# Designing a minibinder against an OsmC family peroxiredoxin

A tyrosine on the target's N-terminal helix stood at the center of this site, its ring flanked by valines and leucines and followed by an arginine. The target was an OsmC family peroxiredoxin from a Candidatus Bathyarchaeota archaeon, and the binder was a helical protein of 91 residues. All structures and outcomes here were computed predictions, not laboratory measurements.

Target sequence: MKVLTLYRVLVERMVTIKATAKWIGNVRSVVDNSRTHSIVCDLPKEKGGDDTGPTALELAVMALADCALTIYSDVAKNSKIELTNLEVVVEAEKAPDAPKITGVTIKVNVSGKARQALLEAIWRRTEANCPVVAIFKDPIPVKVELNTETVQ

Starting binder: NLLRREMSRKAEEFFEEIKEAFDRLFEDAEETGEVDERRYNRLMRELRRNIKRYRGYDPAQAYQMEAFYKMLKKLLKIARKEFAEENRRRQ

Predicted starting complex, target first:
Amino acid sequence: MKVLTLYRVLVERMVTIKATAKWIGNVRSVVDNSRTHSIVCDLPKEKGGDDTGPTALELAVMALADCALTIYSDVAKNSKIELTNLEVVVEAEKAPDAPKITGVTIKVNVSGKARQALLEAIWRRTEANCPVVAIFKDPIPVKVELNTETVQ
Amino acid sequence: NLLRREMSRKAEEFFEEIKEAFDRLFEDAEETGEVDERRYNRLMRELRRNIKRYRGYDPAQAYQMEAFYKMLKKLLKIARKEFAEENRRRQ
Repeated sequence: MKVLTLYRVLVERMVTIKATAKWIGNVRSVVDNSRTHSIVCDLPKEKGGDDTGPTALELAVMALADCALTIYSDVAKNSKIELTNLEVVVEAEKAPDAPKITGVTIKVNVSGKARQALLEAIWRRTEANCPVVAIFKDPIPVKVELNTETVQ
Repeated sequence: NLLRREMSRKAEEFFEEIKEAFDRLFEDAEETGEVDERRYNRLMRELRRNIKRYRGYDPAQAYQMEAFYKMLKKLLKIARKEFAEENRRRQ
């Protein structure tokens, strides 16, 4: 591979992923990915919402489950392994009075036309290459810009 | 605040410009068969200075530029090997 090509590939991997949440009343939102996809997010009724979509914390846990499944299936495909079933369940533990996940358990159920050792090796590659797992493991900087307007 | 927004905009602009400068550096290296390391080192110093300059104003952008800096160090090592091997084959 040419050095210039490698440079350009590496730079392209430094892409910005954008999400926008728009308030639509009470505590409900439409969250989009700055492409053509959106979801509705809300709170459960006991927390003042209308229970019309997942919470933000649920969405984060759902993203972890999906990333694990998607990467596993991609690694299996590239290894030419036929899967017959794939399911990922994530259980997240939260402190009772803190807005913080304290631990997660990822449960992978996989069946395929391959030896057990190979299916396990695919998981190790999956974990090493899952960007959402990395988000949960490594602190990153967070910047906040607040813009306000007072309306009469 | 207005200063933070302006500095953040400048950091984004710098990042685009420095990516283009390294693109030209490696494009020229493909033509000459070696990386111009004086030019590489000058660009790396400029990148380092701007990471420090913007860290207090836009930590997220500075973090991204630091990742870019680390990637460039690894890429130079790869480039040295690739061009040295290619040049030996031409002898």

At the start, binder helices 1 and 3 cradled the target helix carrying V3, L4, L6 and Y7, while the region around the beginning of helix 3 reached a target loop at P141 and K143. Each variant was made from the best design so far, called the parent sequence. Every change refers to the binder.

Variant 1. A60D with F68Q ranked lower than the starting design. In helix 3, A60 had only grazed target P141, whereas F68 had rested against target Y7 and M14. The variant could not be placed reliably, so its contacts were unknown. A polar amide probably replaced the ring poorly on this nonpolar surface, although the new charge at position 60 may also have mattered.

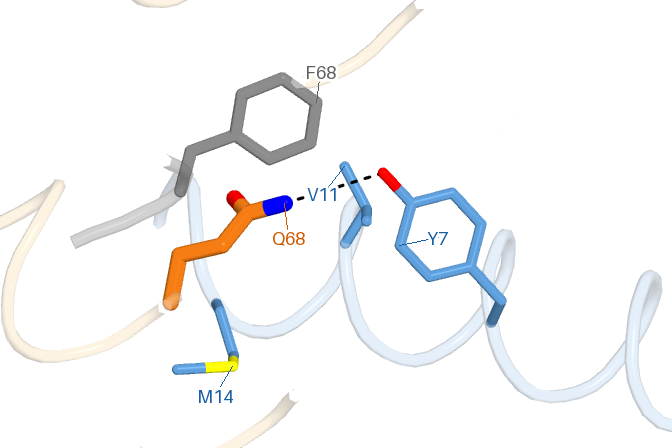
F68Q beside target Y7, V11 and M14, with the old side chain in gray, the new one in orange and target residues in blue. Only one of the repeated predictions is pictured each time, with dashes for its possible hydrogen bonds; the text counts only contacts that most of the models share.

Variant 2. F26L and F68I together were disfavored by the calculation. F26 in helix 1 had spanned target V3, L4 and Y7, and F68 had met Y7 from helix 3. No dependable binding arrangement emerged. Both replacements were still hydrophobic, which suggested that the breadth of an aromatic ring mattered at one or both positions.

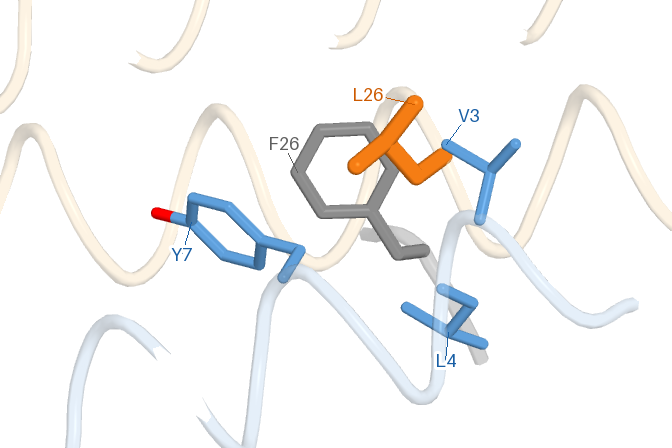
F26L with target V3, L4 and Y7.

Variant 3. With F22L and F83Q, predicted affinity fell sharply. F22 in helix 1 had lain against target Y7, and F83 in helix 3 against target V3. The variant's position on the target was uncertain. Trimming one ring to leucine and making the other polar may have loosened two parts of the cradle at once.

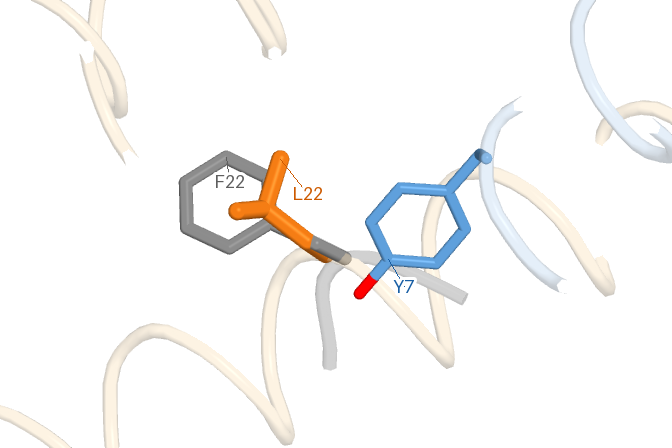
F22L next to target Y7.

Variant 4. F68S plus L75I was predicted to be highly damaging. Both lay in helix 3, where F68 had covered target Y7 and M14, and L75 had fitted against L6 and Y7. The prediction gave no trustworthy complex. Serine would leave most of the ring's space empty, and isoleucine branches closer to the backbone than leucine, so either could have spoiled the fit.

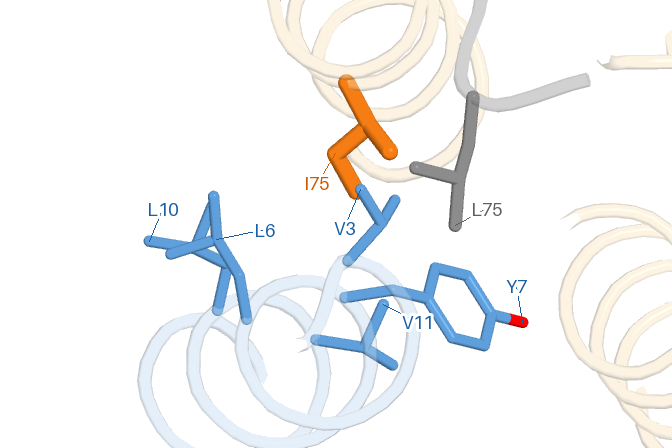
L75I among target V3, L6, Y7, L10 and V11.

Variant 5. A79G with F83V ranked far lower. These residues, a turn apart in helix 3, had both touched target V3, and the variant found no convincing placement. Shrinking both probably left V3 less enclosed. Glycine and valine are also relatively poor helix formers, so the binder's own structure may have suffered.

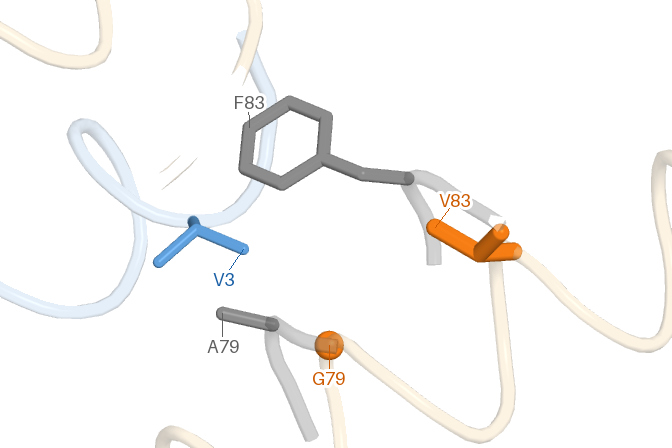
A79G and F83V around target V3.

Variant 6. The calculation strongly disfavored Y63W with L72R. In helix 3, Y63 had leaned on target P141 and L72 on target Y7. The new contacts could not be read with confidence. Arginine would bring a charge into nonpolar packing, where losing its surrounding water is costly, and tryptophan may have been too bulky for the loop.

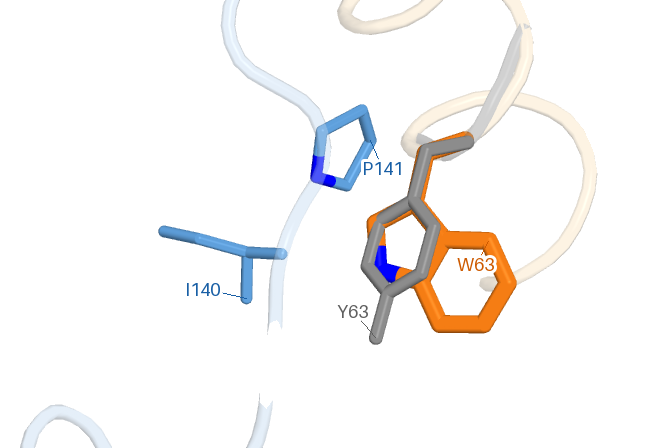
Y63W near target I140 and P141, with the variant laid onto the earlier design's pose.

Variant 7. With A60E and E82Q, both in helix 3, predicted affinity rose. Q82 kept the glutamate's contact with target V3 and added a hydrogen bond to the backbone of target M1. Position 60 traded a glancing contact with target P141 for one with T16, and binder S8 lost its hydrogen bond to target K143. An amide can donate a hydrogen bond where a carboxylate cannot, a plausible source of the gain, though neither change was tested alone. This variant became the parent sequence.

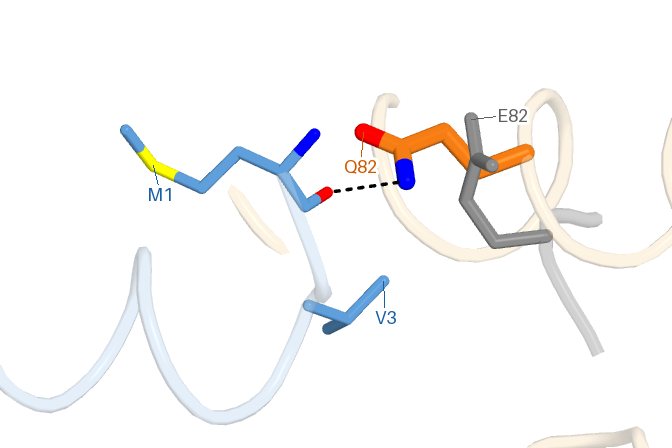
E82Q with target M1 and V3.

Variant 8. D23A and T32K, both in helix 1, ranked below the new parent sequence. D23 had touched target Y7 and formed a salt bridge with target R8, and alanine kept only the Y7 contact. Position 32 had no lasting contact before or after. Losing the charge pair was the likeliest cost, and a new contact between binder F68 and target V11 apparently did not make up for it.

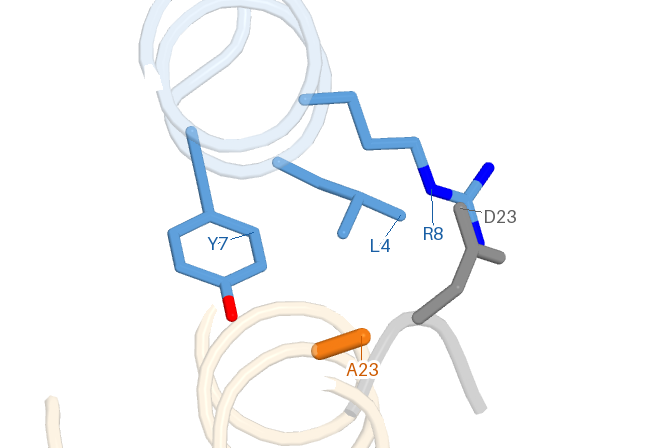
D23A beside target L4, Y7 and R8.

Variant 9. Predicted affinity fell with D23Q and Y57D. Glutamine stayed against target Y7 but, being neutral, could not keep the salt bridge to R8. Position 57, in helix 2, made no consistent contact in either form. Binder E27 paired with R8 instead, so either that bridge was a poorer substitute or Y57D carried a cost that the contacts did not reveal.

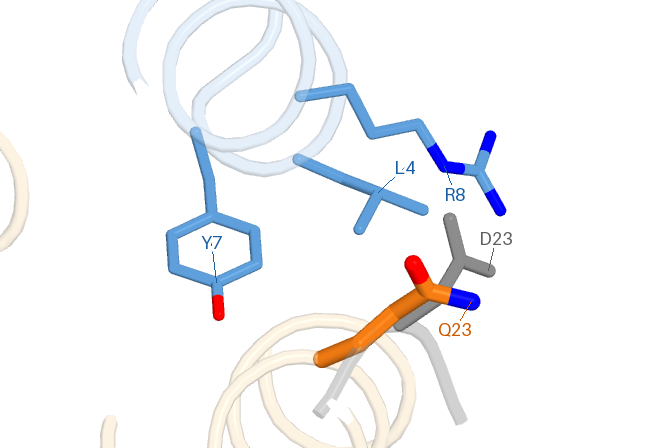
D23Q with target L4, Y7 and R8.

Variant 10. F22L with L72I was disfavored by the calculation. Both new side chains still met target Y7, but binder M71 lost its contact with that ring, while binder P59 and Y63 picked up target P141 and I140, respectively. The pocket around Y7 seemed to depend on side-chain shape as well as hydrophobicity.

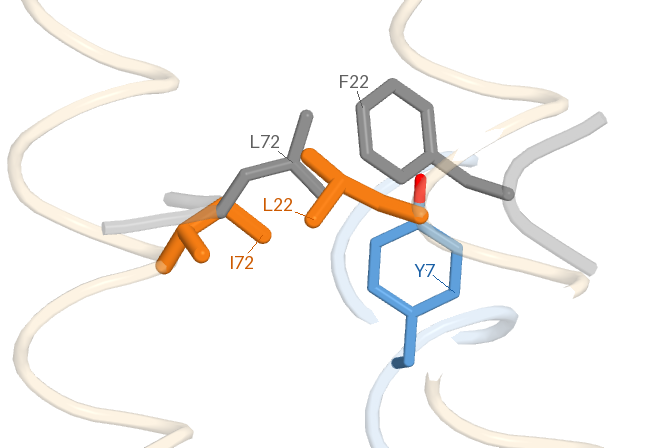
F22L and L72I around target Y7.

Variant 11. D23L with E30R ranked far lower. Besides the bridge from D23 to target R8, this removed E30 of helix 1, which had lain against target K2 and L4 and hydrogen-bonded to the backbone of V3 and L4. No reliable complex was obtained. Exposed backbone NH groups at the start of a helix suit a carboxylate, so arginine was probably a poor match there, especially beside the positive K2.

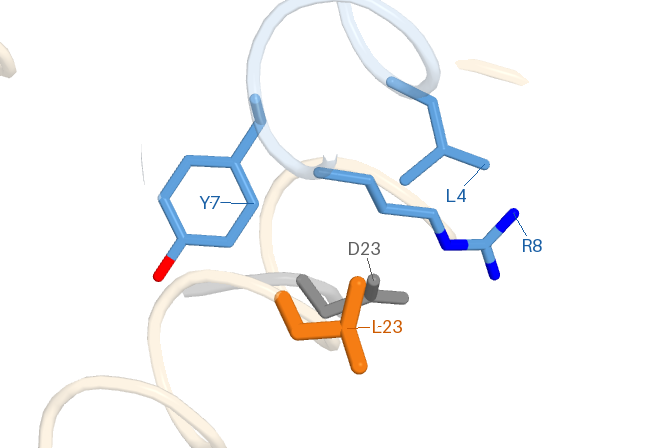
D23L near target L4, Y7 and R8.

Variant 12. P59W and L75Y were predicted to be severely damaging. In the parent sequence, P59 at the start of helix 3 had touched target K143, and L75 had sat against target L6 and Y7. Where the variant would sit remained unclear. Both replacements were much larger, and tyrosine in particular may have crowded the closely packed middle of the interface.

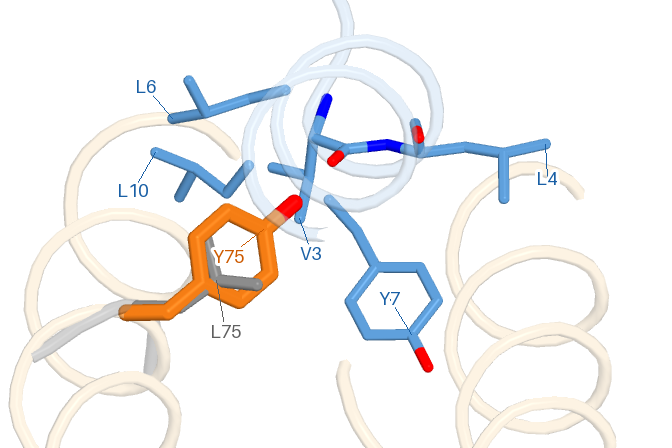
L75Y among target V3, L4, L6, Y7 and L10, with the variant superimposed on the earlier design's pose.

Variant 13. D23G with D58S lowered predicted affinity. G23 only brushed target L4 and Y7, and the salt bridge to R8 was gone. Position 58, in the loop before helix 3, had no persistent contact in either this parent sequence or the variant. The result again pointed toward the aspartate at 23, though glycine could also have destabilized helix 1.

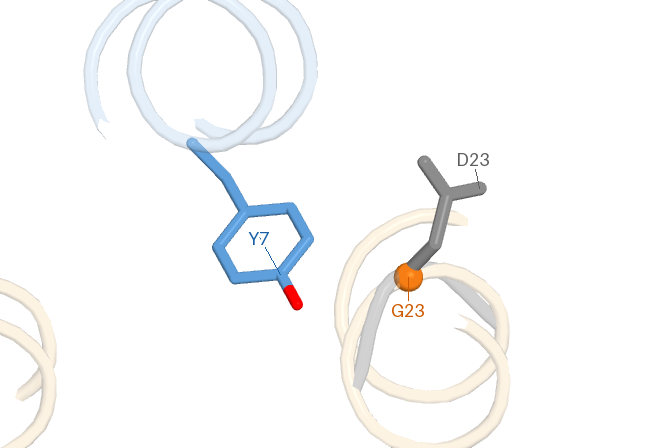
D23G beside target Y7, with the old binder laid onto the new pose.

Variant 14. F22T with P59K ranked lower. T22 still touched target Y7 and added a hydrogen bond to it, as did the backbone of binder D23. However, binder F26 lost target L4, and position 59 gave up target K143 for a faint contact with A128. The added hydrogen bonds apparently did not repay the lost packing.

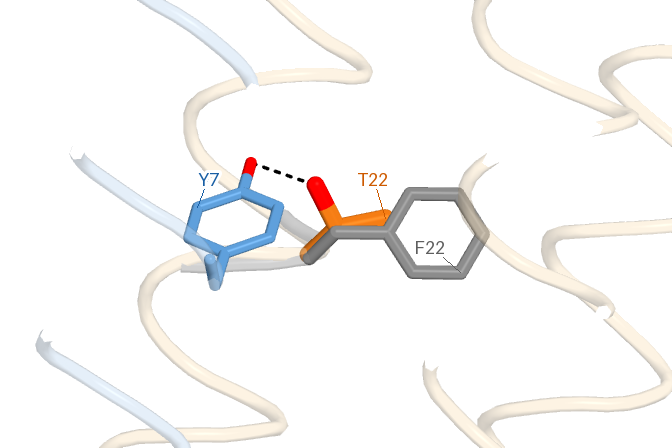
F22T beside target Y7, with the old binder superimposed on the new pose.

Variant 15. Y57F with A79L was strongly disfavored. Y57 had made no steady contact, whereas A79 had sat directly against target V3. The variant had no well-defined placement. Because Y57F only removed a hydroxyl from a residue outside the interface, the simpler inference was that leucine overfilled a space suited to a methyl group.

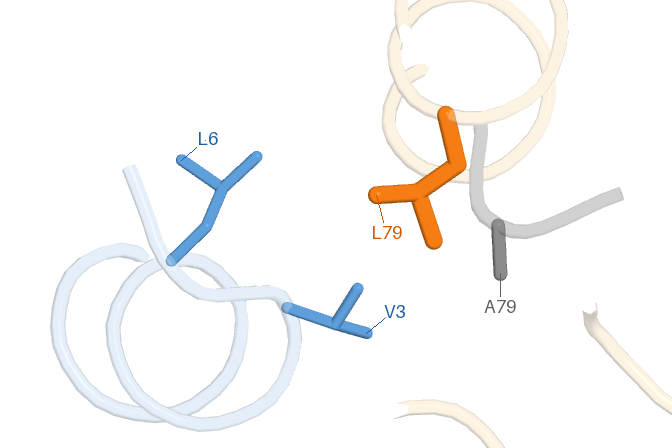
A79L with target V3 and L6.

Variant 16. Predicted affinity dropped steeply with D23P and F26S. These changes removed the salt bridge to target R8 and the ring that had covered target V3, L4 and Y7, and no credible arrangement replaced the old one. Proline also lacks the backbone NH needed within a helix, so it may have distorted helix 1.

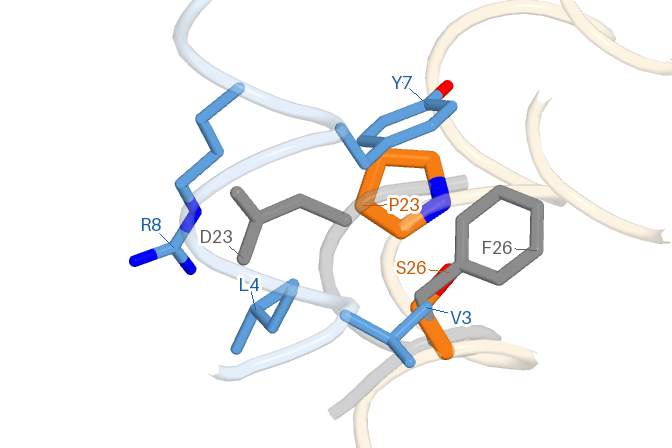
F26S and D23P with target V3, L4, Y7 and R8.

Variant 17. E30D with E60V was predicted to be highly advantageous. The shorter D30 kept the hydrogen bonds to the backbone of target V3 and L4, and lay against K2 and V3 instead of K2 and L4. Where E60 had only skimmed target T16, V60 settled against V142 and K143. Elsewhere, binder R5 gained a hydrogen bond to target N147, binder F15 met target M14, and binder D58 met target K143. Valine may have anchored the loop while aspartate capped the target helix more snugly, but their contributions could not be separated. This variant became the parent sequence.

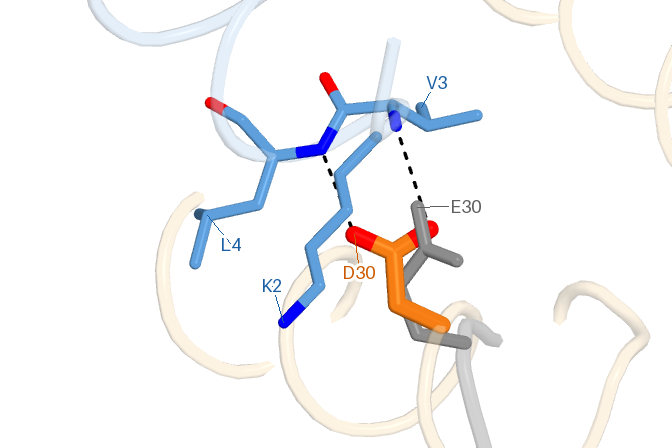
E30D with target K2, V3 and L4.

Variant 18. I78V with Q82V was predicted to be tolerated, ranking about level with the parent sequence, which was kept. In helix 3, the shorter V78 retained only a slight touch on target L6. V82 exchanged the hydrogen bond to the backbone of target M1 for packing against V3. This edge of the interface seemed permissive, although a gain and a loss might have cancelled.

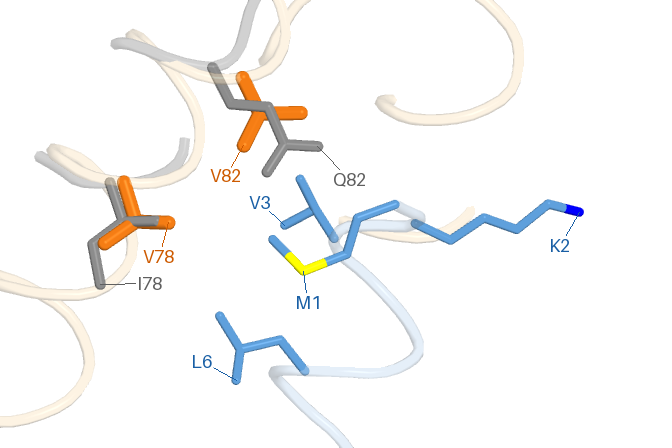
Q82V and I78V near target M1, K2, V3 and L6.

The best design was variant 17, which differed from the start by E30D, A60V and E82Q. It ranked far higher than the starting design, and its interface was predicted with confidence.

Final binder: NLLRREMSRKAEEFFEEIKEAFDRLFEDADETGEVDERRYNRLMRELRRNIKRYRGYDPVQAYQMEAFYKMLKKLLKIARKQFAEENRRRQ

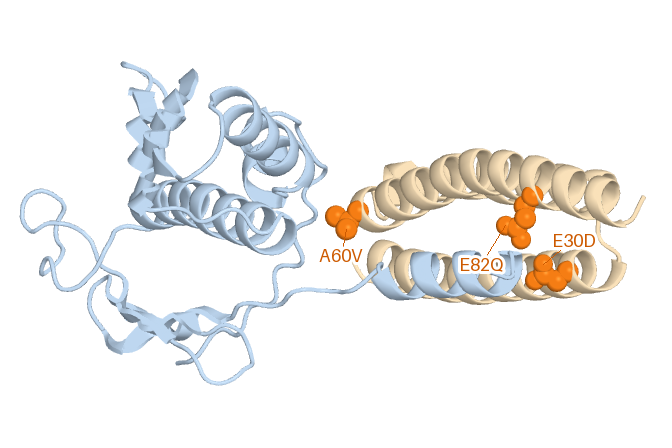
The whole final complex, with the target in pale blue, the binder in pale orange and side chains that differ from the start as orange spheres.

Overall, the predictions favored a closely fitted hydrophobic cradle for the target's N-terminal helix. Binder F22, F26, F68, M71, L72 and L75 surrounded target Y7, while F26, L75, the small A79 and F83 enclosed target V3. Because changes came in pairs, the preference at each position remained an inference, but every variant that altered this core ranked lower, even when its replacements were hydrophobic.

Around the core, the calculation favored an aspartate at binder position 23 facing target R8, another at 30 accepting hydrogen bonds from the start of the target helix, and a valine at 60 against target V142 and K143, with binder P59 and Y63 on target P141. Position 82 accepted a neutral side chain, either glutamine or, alongside I78V, valine. The changes to avoid, by these predictions, were shrinking the core's aromatic rings, adding bulk at 75 or 79, putting polar or charged groups into the packing around Y7, removing the acids at 23 and 30, and placing glycine or proline in the middle of the contacting helices.